Substitutions in a nanobody designed against ApaG

The target was protein ApaG from Betaproteobacteria.

Target sequence: MSNSPLTVQVEPRFLADQSSAGDGIYTFSYTITVTNTATVPMQLIARRWVINDASGHTQEVKGLGVIGQQPLLAPGESFRYTSGCRLQAPSGTMHGSYFVVSEEGERFDVPVPMFVLEADADGAAGTRVLH

Starting nanobody, numbered sequentially along the chain rather than by an antibody scheme: EVQLVESGGGVVQPGRSLRLSCAASGFRIKFYSMHWVRQAPGKGLEWIGNIGFLGITNYNPSLKSLVTISRDDSTNTLYLQMNSLRAEDTAIYYCARDNNQFLEVLSLEFDYWGKGTLVTVSS

Modelled complex:
Amino acid sequence: MSNSPLTVQVEPRFLADQSSAGDGIYTFSYTITVTNTATVPMQLIARRWVINDASGHTQEVKGLGVIGQQPLLAPGESFRYTSGCRLQAPSGTMHGSYFVVSEEGERFDVPVPMFVLEADADGAAGTRVLH
Amino acid sequence: EVQLVESGGGVVQPGRSLRLSCAASGFRIKFYSMHWVRQAPGKGLEWIGNIGFLGITNYNPSLKSLVTISRDDSTNTLYLQMNSLRAEDTAIYYCARDNNQFLEVLSLEFDYWGKGTLVTVSS
Repeated sequence: MSNSPLTVQVEPRFLADQSSAGDGIYTFSYTITVTNTATVPMQLIARRWVINDASGHTQEVKGLGVIGQQPLLAPGESFRYTSGCRLQAPSGTMHGSYFVVSEEGERFDVPVPMFVLEADADGAAGTRVLH
Repeated sequence: EVQLVESGGGVVQPGRSLRLSCAASGFRIKFYSMHWVRQAPGKGLEWIGNIGFLGITNYNPSLKSLVTISRDDSTNTLYLQMNSLRAEDTAIYYCARDNNQFLEVLSLEFDYWGKGTLVTVSS
């Protein structure tokens, strides 16, 4: 199933009131829940995001922490946060990873599977997971 | 036609508070991450903080207890509240627009800058 110490759930949403098709601005939020499924404390240190929009543009970003935090998660503990991005097209995909360290110093690269960003989503935020 | 116009600067006594404004035109600030940056006499640029396009704020750690950034989308205006002003806060204060696609990414390479407003803290 998973080879990492954390599980990651992602809930993207299209934010119509923060978007303007006339300006080419398509705004999405993504709410992420990270859960420590290991038996030792784990600290989220950094993240990497890759976004691909419908025009074929790819952009990558890396940074320390998430929303200014490097949460330390006890076994079974979850951390939930919301962030966002803008696309210049009404759809795209996003994927990435978290860099995580155990309290004992073991390092992990925790993948976030690709998910879909879609402005005219089917009743919800237009979320699809691609494999 | 993108313009940013700062106001509210002037001479202020140490220990006082001051609120700076940045009036934006030619775009809607709600869709962008907006930043405050300052330059003291003879110094380089110092990043103060930002408010992202989802309303989340980030601050320079050395200043975070002294400043607050806010915006009013209905008036298209960005604000910087500064408290407990000190002589070292004397600087030209600029607002700037970030065109980054990711909310969490901070960049000092902004596409539009205001002309700045001078704050002088002296007795």

Every structure and binding outcome described here was computed, not measured.

Round 1. The substitution was F102Y, and the binder's predicted hold on the target became looser. In the binder's CDR3 loop, Phe102 had occupied a largely hydrophobic patch formed by target Trp49, Ile51, Gln59, Val61, Cys85 and Met94. The variant could not be placed reliably, but an added hydroxyl may have been costly to bury there. The starting design remained the baseline.

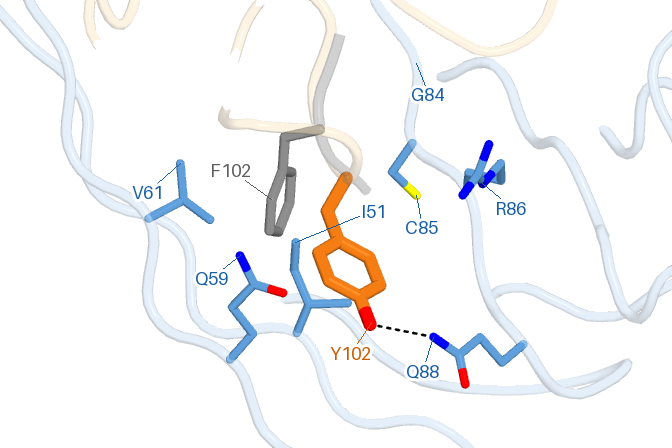
F102Y near target Ile51, Gln59, Val61 and Cys85, with the old side chain in gray, the new one in orange and target residues in blue. The close-ups each come from a single predicted structure, whose polar contacts are dashed; the discussion ignores those that don't recur across predictions.

Round 2. In silico, N100I with F102P sharply lowered affinity, and both were discarded. The backbone of binder Asn100 had hydrogen-bonded to target Arg86, while binder Phe102 covered the hydrophobic patch. No dependable binding geometry emerged. Proline restricts the backbone and may have distorted CDR3, although its effect was not separated from that of N100I.

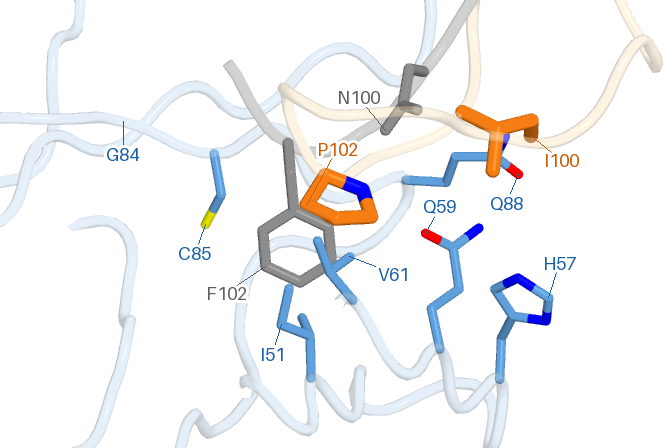
N100I and F102P, with target Ile51, Gln59, Val61 and Cys85.

Round 3. Relative to the baseline, L103I weakened the modelled association and was dropped. Binder Leu103 had rested against target Ser83 and Gly84, pairing backbone to backbone with the latter. The variant's position was uncertain; isoleucine branches close to the main chain and may have hindered this pairing.

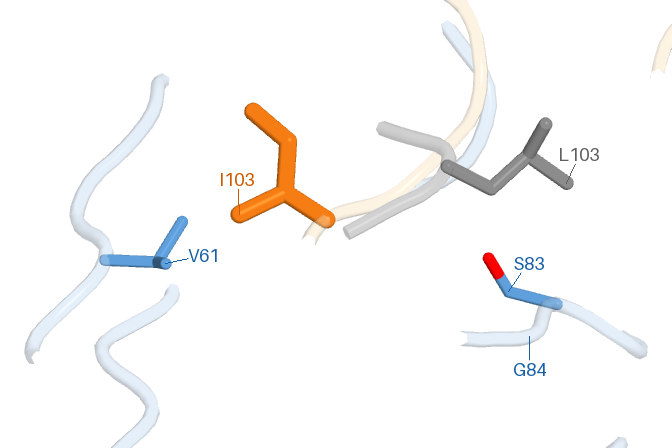
L103I, with target Val61, Ser83 and Gly84.

Round 4. With L54F, the predicted hold was looser. Leu54, in the binder's CDR2, had only grazed target Leu15, Thr27, Ser29, Ser83 and Gly84. A rigid ring may have fitted this surface poorly, though no trustworthy model was available to show it. Leucine was retained.

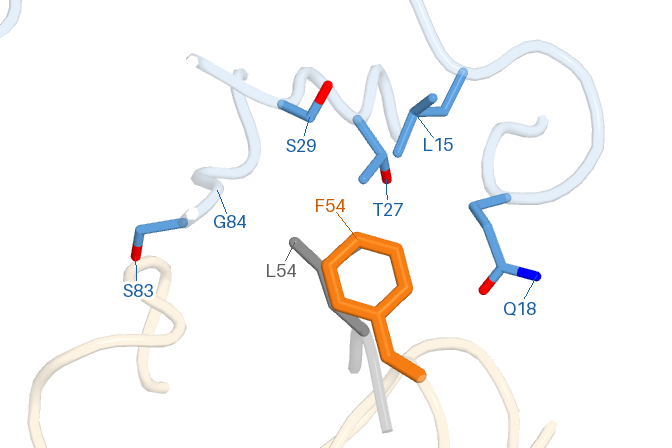
L54F, with target Leu15, Thr27, Ser29, Ser83 and Gly84.

Round 5. F31Y with E104D left computed affinity about the same. Binder Tyr31 reproduced the phenylalanine's contacts with target Gln18, Ser19, Ser20, Ile25 and Arg86. Binder Asp104 preserved the glutamate's salt bridge to target Arg47, stayed against target Ser83 and added hydrogen bonds to target Tyr30 and Trp49. Conserving the ring and the negative charge apparently sufficed, but neither substitution was adopted.

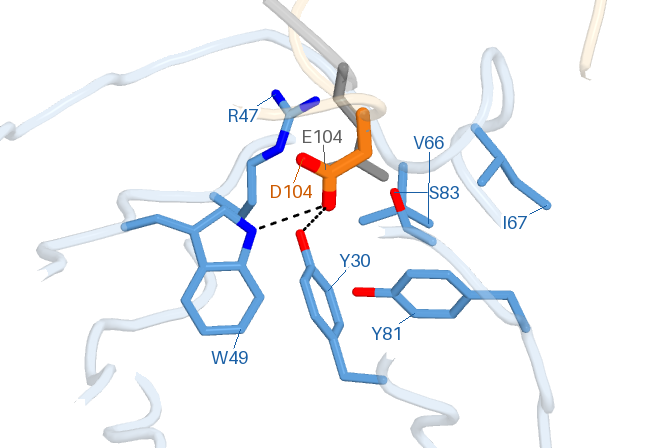
E104D, with target Tyr30, Arg47, Trp49 and Ser83.

Round 6. Compared with the baseline, Y32D with F102V weakened the predicted association, and the pair was set aside. Binder Tyr32 had lain against target Arg86, and binder Phe102 against the hydrophobic patch. The new contacts could not be assigned with confidence. Both side chains shrank, and any attraction between aspartate and arginine may have been too little to offset lost packing.

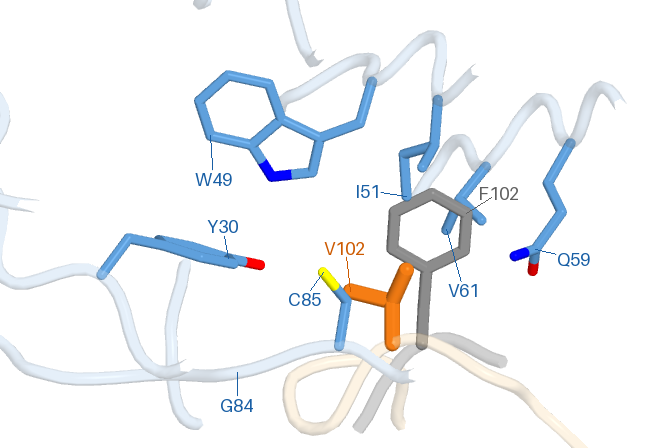
F102V, with target Trp49, Ile51, Gln59 and Val61.

Round 7. The substitutions were K30R and S33N, and the modelled hold loosened. Binder Lys30 had hydrogen-bonded to the backbone of target Asp17, whereas binder Ser33 had no persistent target contact. The variant lacked a reliable placement, so the contacts did not explain the loss. The baseline stood.

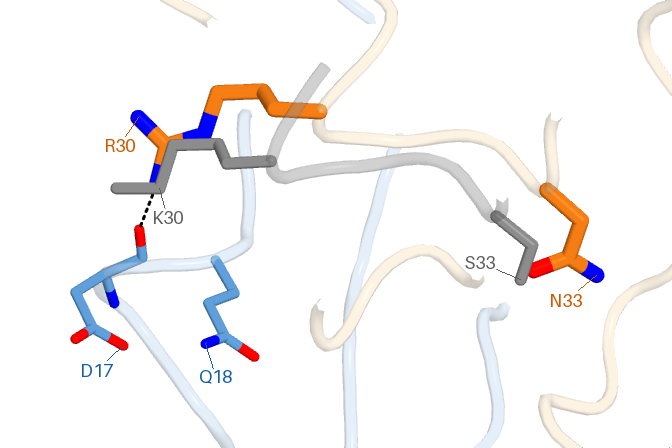
K30R and S33N, with target Asp17 and Gln18.

Round 8. In silico, Y32W with F102V raised affinity, and both entered the baseline. Binder Trp32 kept the tyrosine's contact with target Arg86 and also reached target Ile25. Binder Val102 touched only Ile51 and Val61 of the target patch, while binder Gln101 gained packing against target Gln59. Because round 6 also contained F102V, tryptophan was clearly preferred to aspartate at position 32, plausibly because its broad ring suited both arginine and isoleucine. Whether valine itself helped was unresolved.

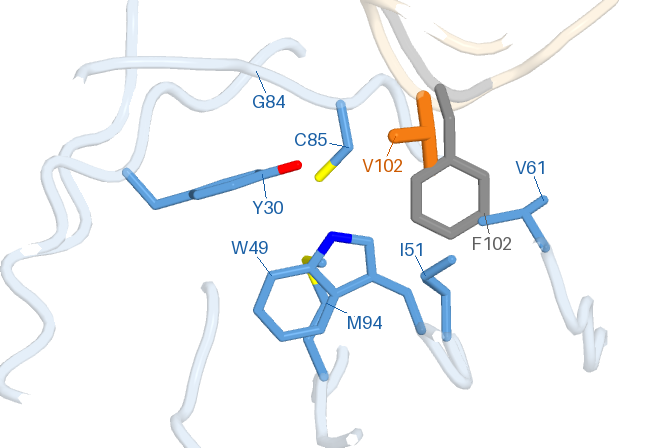
F102V, with target Trp49, Ile51, Val61 and Met94.

Round 9. Relative to the new baseline, D98K greatly weakened the predicted association and was rejected. Binder Asp98 had made only glancing contact with target Arg86, and the lysine variant could not be positioned reliably. Reversing the charge may have repelled that arginine or unsettled CDR3.

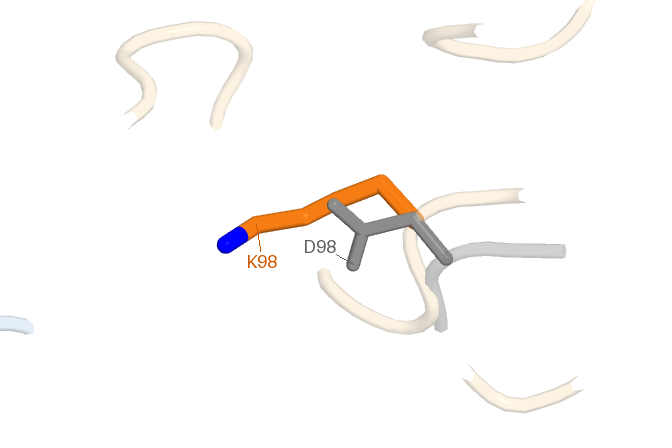
D98K, with no target residue close enough to be drawn.

Round 10. With I56S and Q101A, the predicted hold tightened, and both were carried forward. Binder position 56 had no lasting target contact before or after. Binder Ala101 lost the glutamine's side-chain contacts with target Gln59 and Arg86, but its backbone still paired with Arg86 and now bonded to Gln59. Binder Leu54 also settled against target Leu15. Position 101 thus seemed to work through its backbone, although neither substitution could be credited alone.

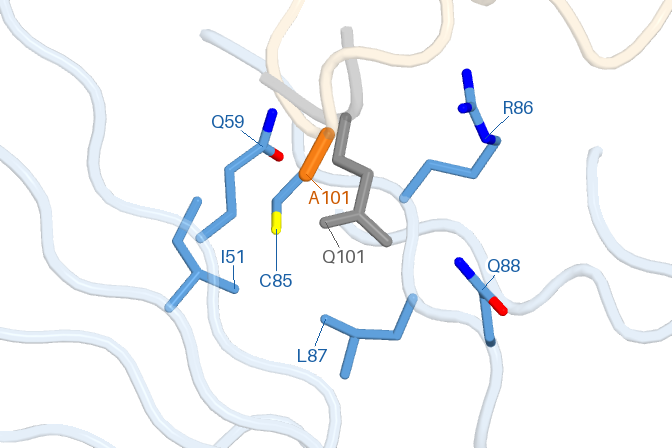
Q101A, with target Gln59, Cys85 and Arg86.

Round 11. On this baseline, L54F sharply lowered computed affinity and was discarded. Binder Phe54 kept the leucine's contact with target Leu15 and added target Gln18, and CDR3 gained some packing. However, neighbouring binder Phe53 lost its contacts with target Gly84, Cys85 and Arg86. The new ring probably displaced a more valuable one.

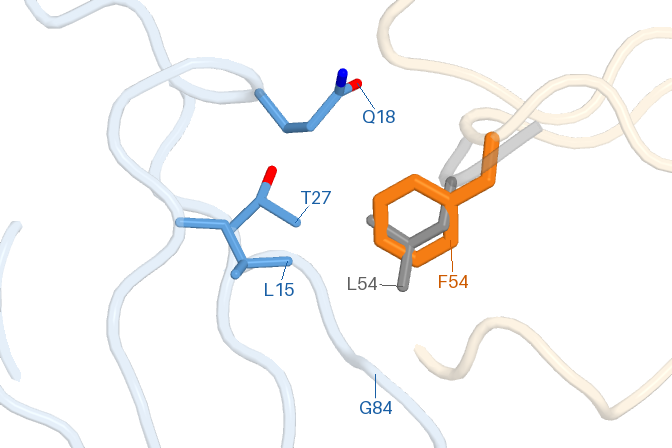
L54F, with target Leu15, Gln18, Thr27 and Gly84.

Round 12. Against the baseline, K30R did not appreciably alter the modelled association and was not adopted. Binder Arg30 hydrogen-bonded to the backbone of target Asp17, as lysine had. This suggested that S33N caused the loss in round 7, although the baseline had since changed.

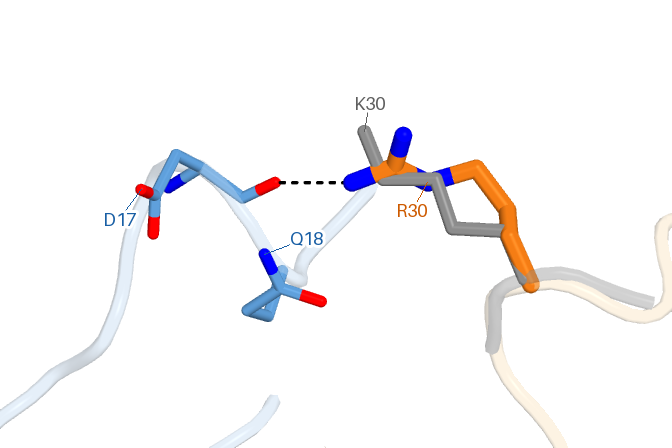
K30R, with target Asp17 and Gln18.

Round 13. The substitution was L103D; the predicted hold became tighter, and it joined the baseline. By this stage binder Leu103 touched target Gly84 without its original backbone hydrogen bond. Asp103 kept the contact and restored the bond, and the backbone of binder Asn99 re-engaged target Arg86. Packing shifted elsewhere, with binder Trp32 leaving target Ile25 and binder Leu54 moving from target Leu15 to Gly84. Aspartate, small and without isoleucine's early branch, may have eased backbone pairing, and its charge may have suited a site bearing target Arg47 and Arg86, though it formed no salt bridge.

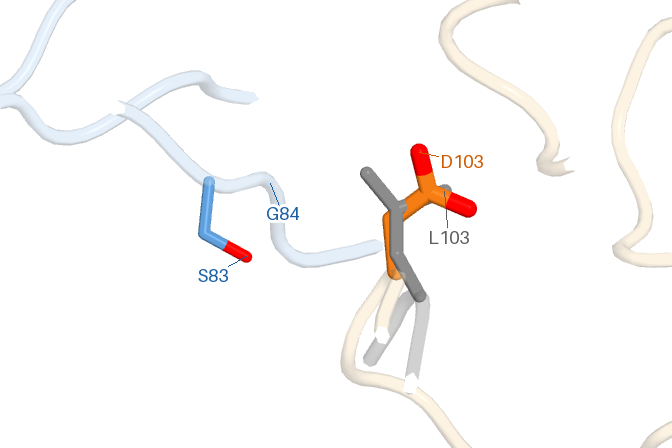
L103D, with target Ser83 and Gly84.

Round 14. In silico, R28G with V102S greatly lowered affinity, and neither was kept. Glycine removed the salt bridge from binder Arg28 to target Asp23. Binder Ser102 exchanged the valine's packing against target Val61 for a hydrogen bond to target Tyr30, while binder Asn99 and Glu104 lost contacts with target Arg86 and Ile67, respectively. The missing charge, the missing hydrophobic contact or both could have been responsible.

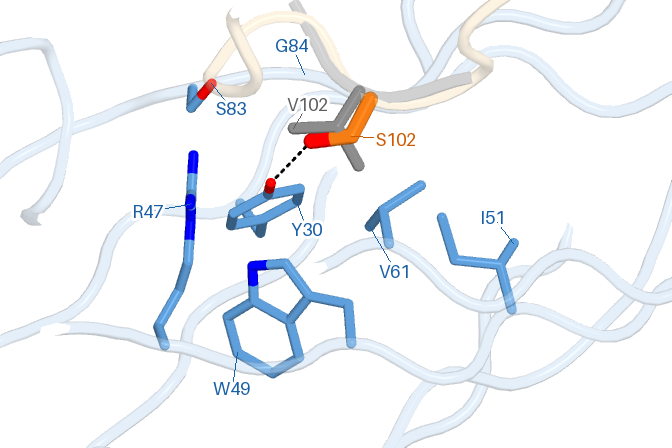
V102S, with target Tyr30, Trp49, Ile51 and Val61.

Round 15. Relative to the baseline, L54Y with L106D weakened the predicted association, and both were dropped. Binder Tyr54 spread beyond the leucine's contact with target Gly84 onto Leu15, Ser29, Thr82 and Ser83. Binder Asp106 traded packing against target Val61 for a salt bridge to target Arg47 and contacts with target Gly63 and Leu64. Meanwhile, binder Lys30 lost its bonds to target Asp17 and Gln18, and binder Glu104 its bond to target Ile67. These losses may have outweighed the added contacts.

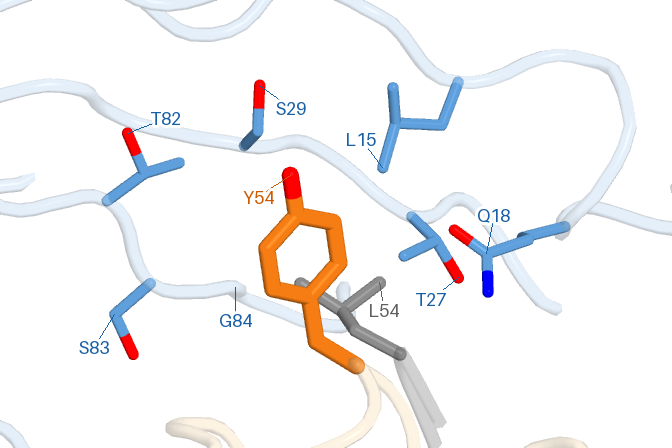
L54Y, with target Leu15, Ser29, Thr82, Ser83 and Gly84.

The best design emerged in round 13, carried Y32W, I56S, Q101A, F102V and L103D, and was predicted to bind far better than the starting nanobody.

Final sequence: EVQLVESGGGVVQPGRSLRLSCAASGFRIKFWSMHWVRQAPGKGLEWIGNIGFLGSTNYNPSLKSLVTISRDDSTNTLYLQMNSLRAEDTAIYYCARDNNAVDEVLSLEFDYWGKGTLVTVSS

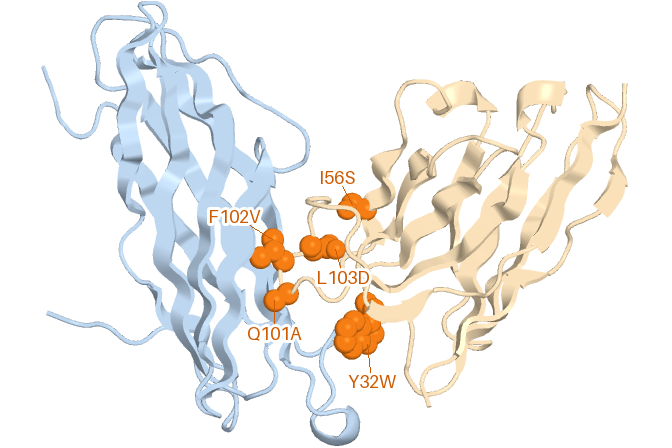
The final complex, with the target in pale blue, the binder in pale orange and side chains that differ from the start as orange spheres.

Overall, the predictions favored a binder whose CDR3 backbone bonded to target Gly84 and Arg86, with small side chains such as Ala101 and Asp103 along that stretch. They also favored a nonpolar residue at binder position 102 against target Val61 and an acid at 104 facing target Arg47. Aromatic binder residues carried much of the remaining interface: Phe31 on the target's Gln18–Ser20 loop, Trp32 on target Arg86 and Phe53 across target Gly84–Arg86. Either lysine or arginine served at binder position 30. Binder Arg28, opposite target Asp23, and binder Leu106, against target Val61, appeared worth keeping, though neither was tested alone.

The predictions disfavored aromatic rings at binder position 54, lysine at 98, tyrosine at 102 and isoleucine at 103. Aspartate at 32 fared worse than tryptophan, while the evidence against proline or serine at 102 came only from paired substitutions. Extra contacts at one position did not guarantee a predicted gain when they cost established contacts elsewhere.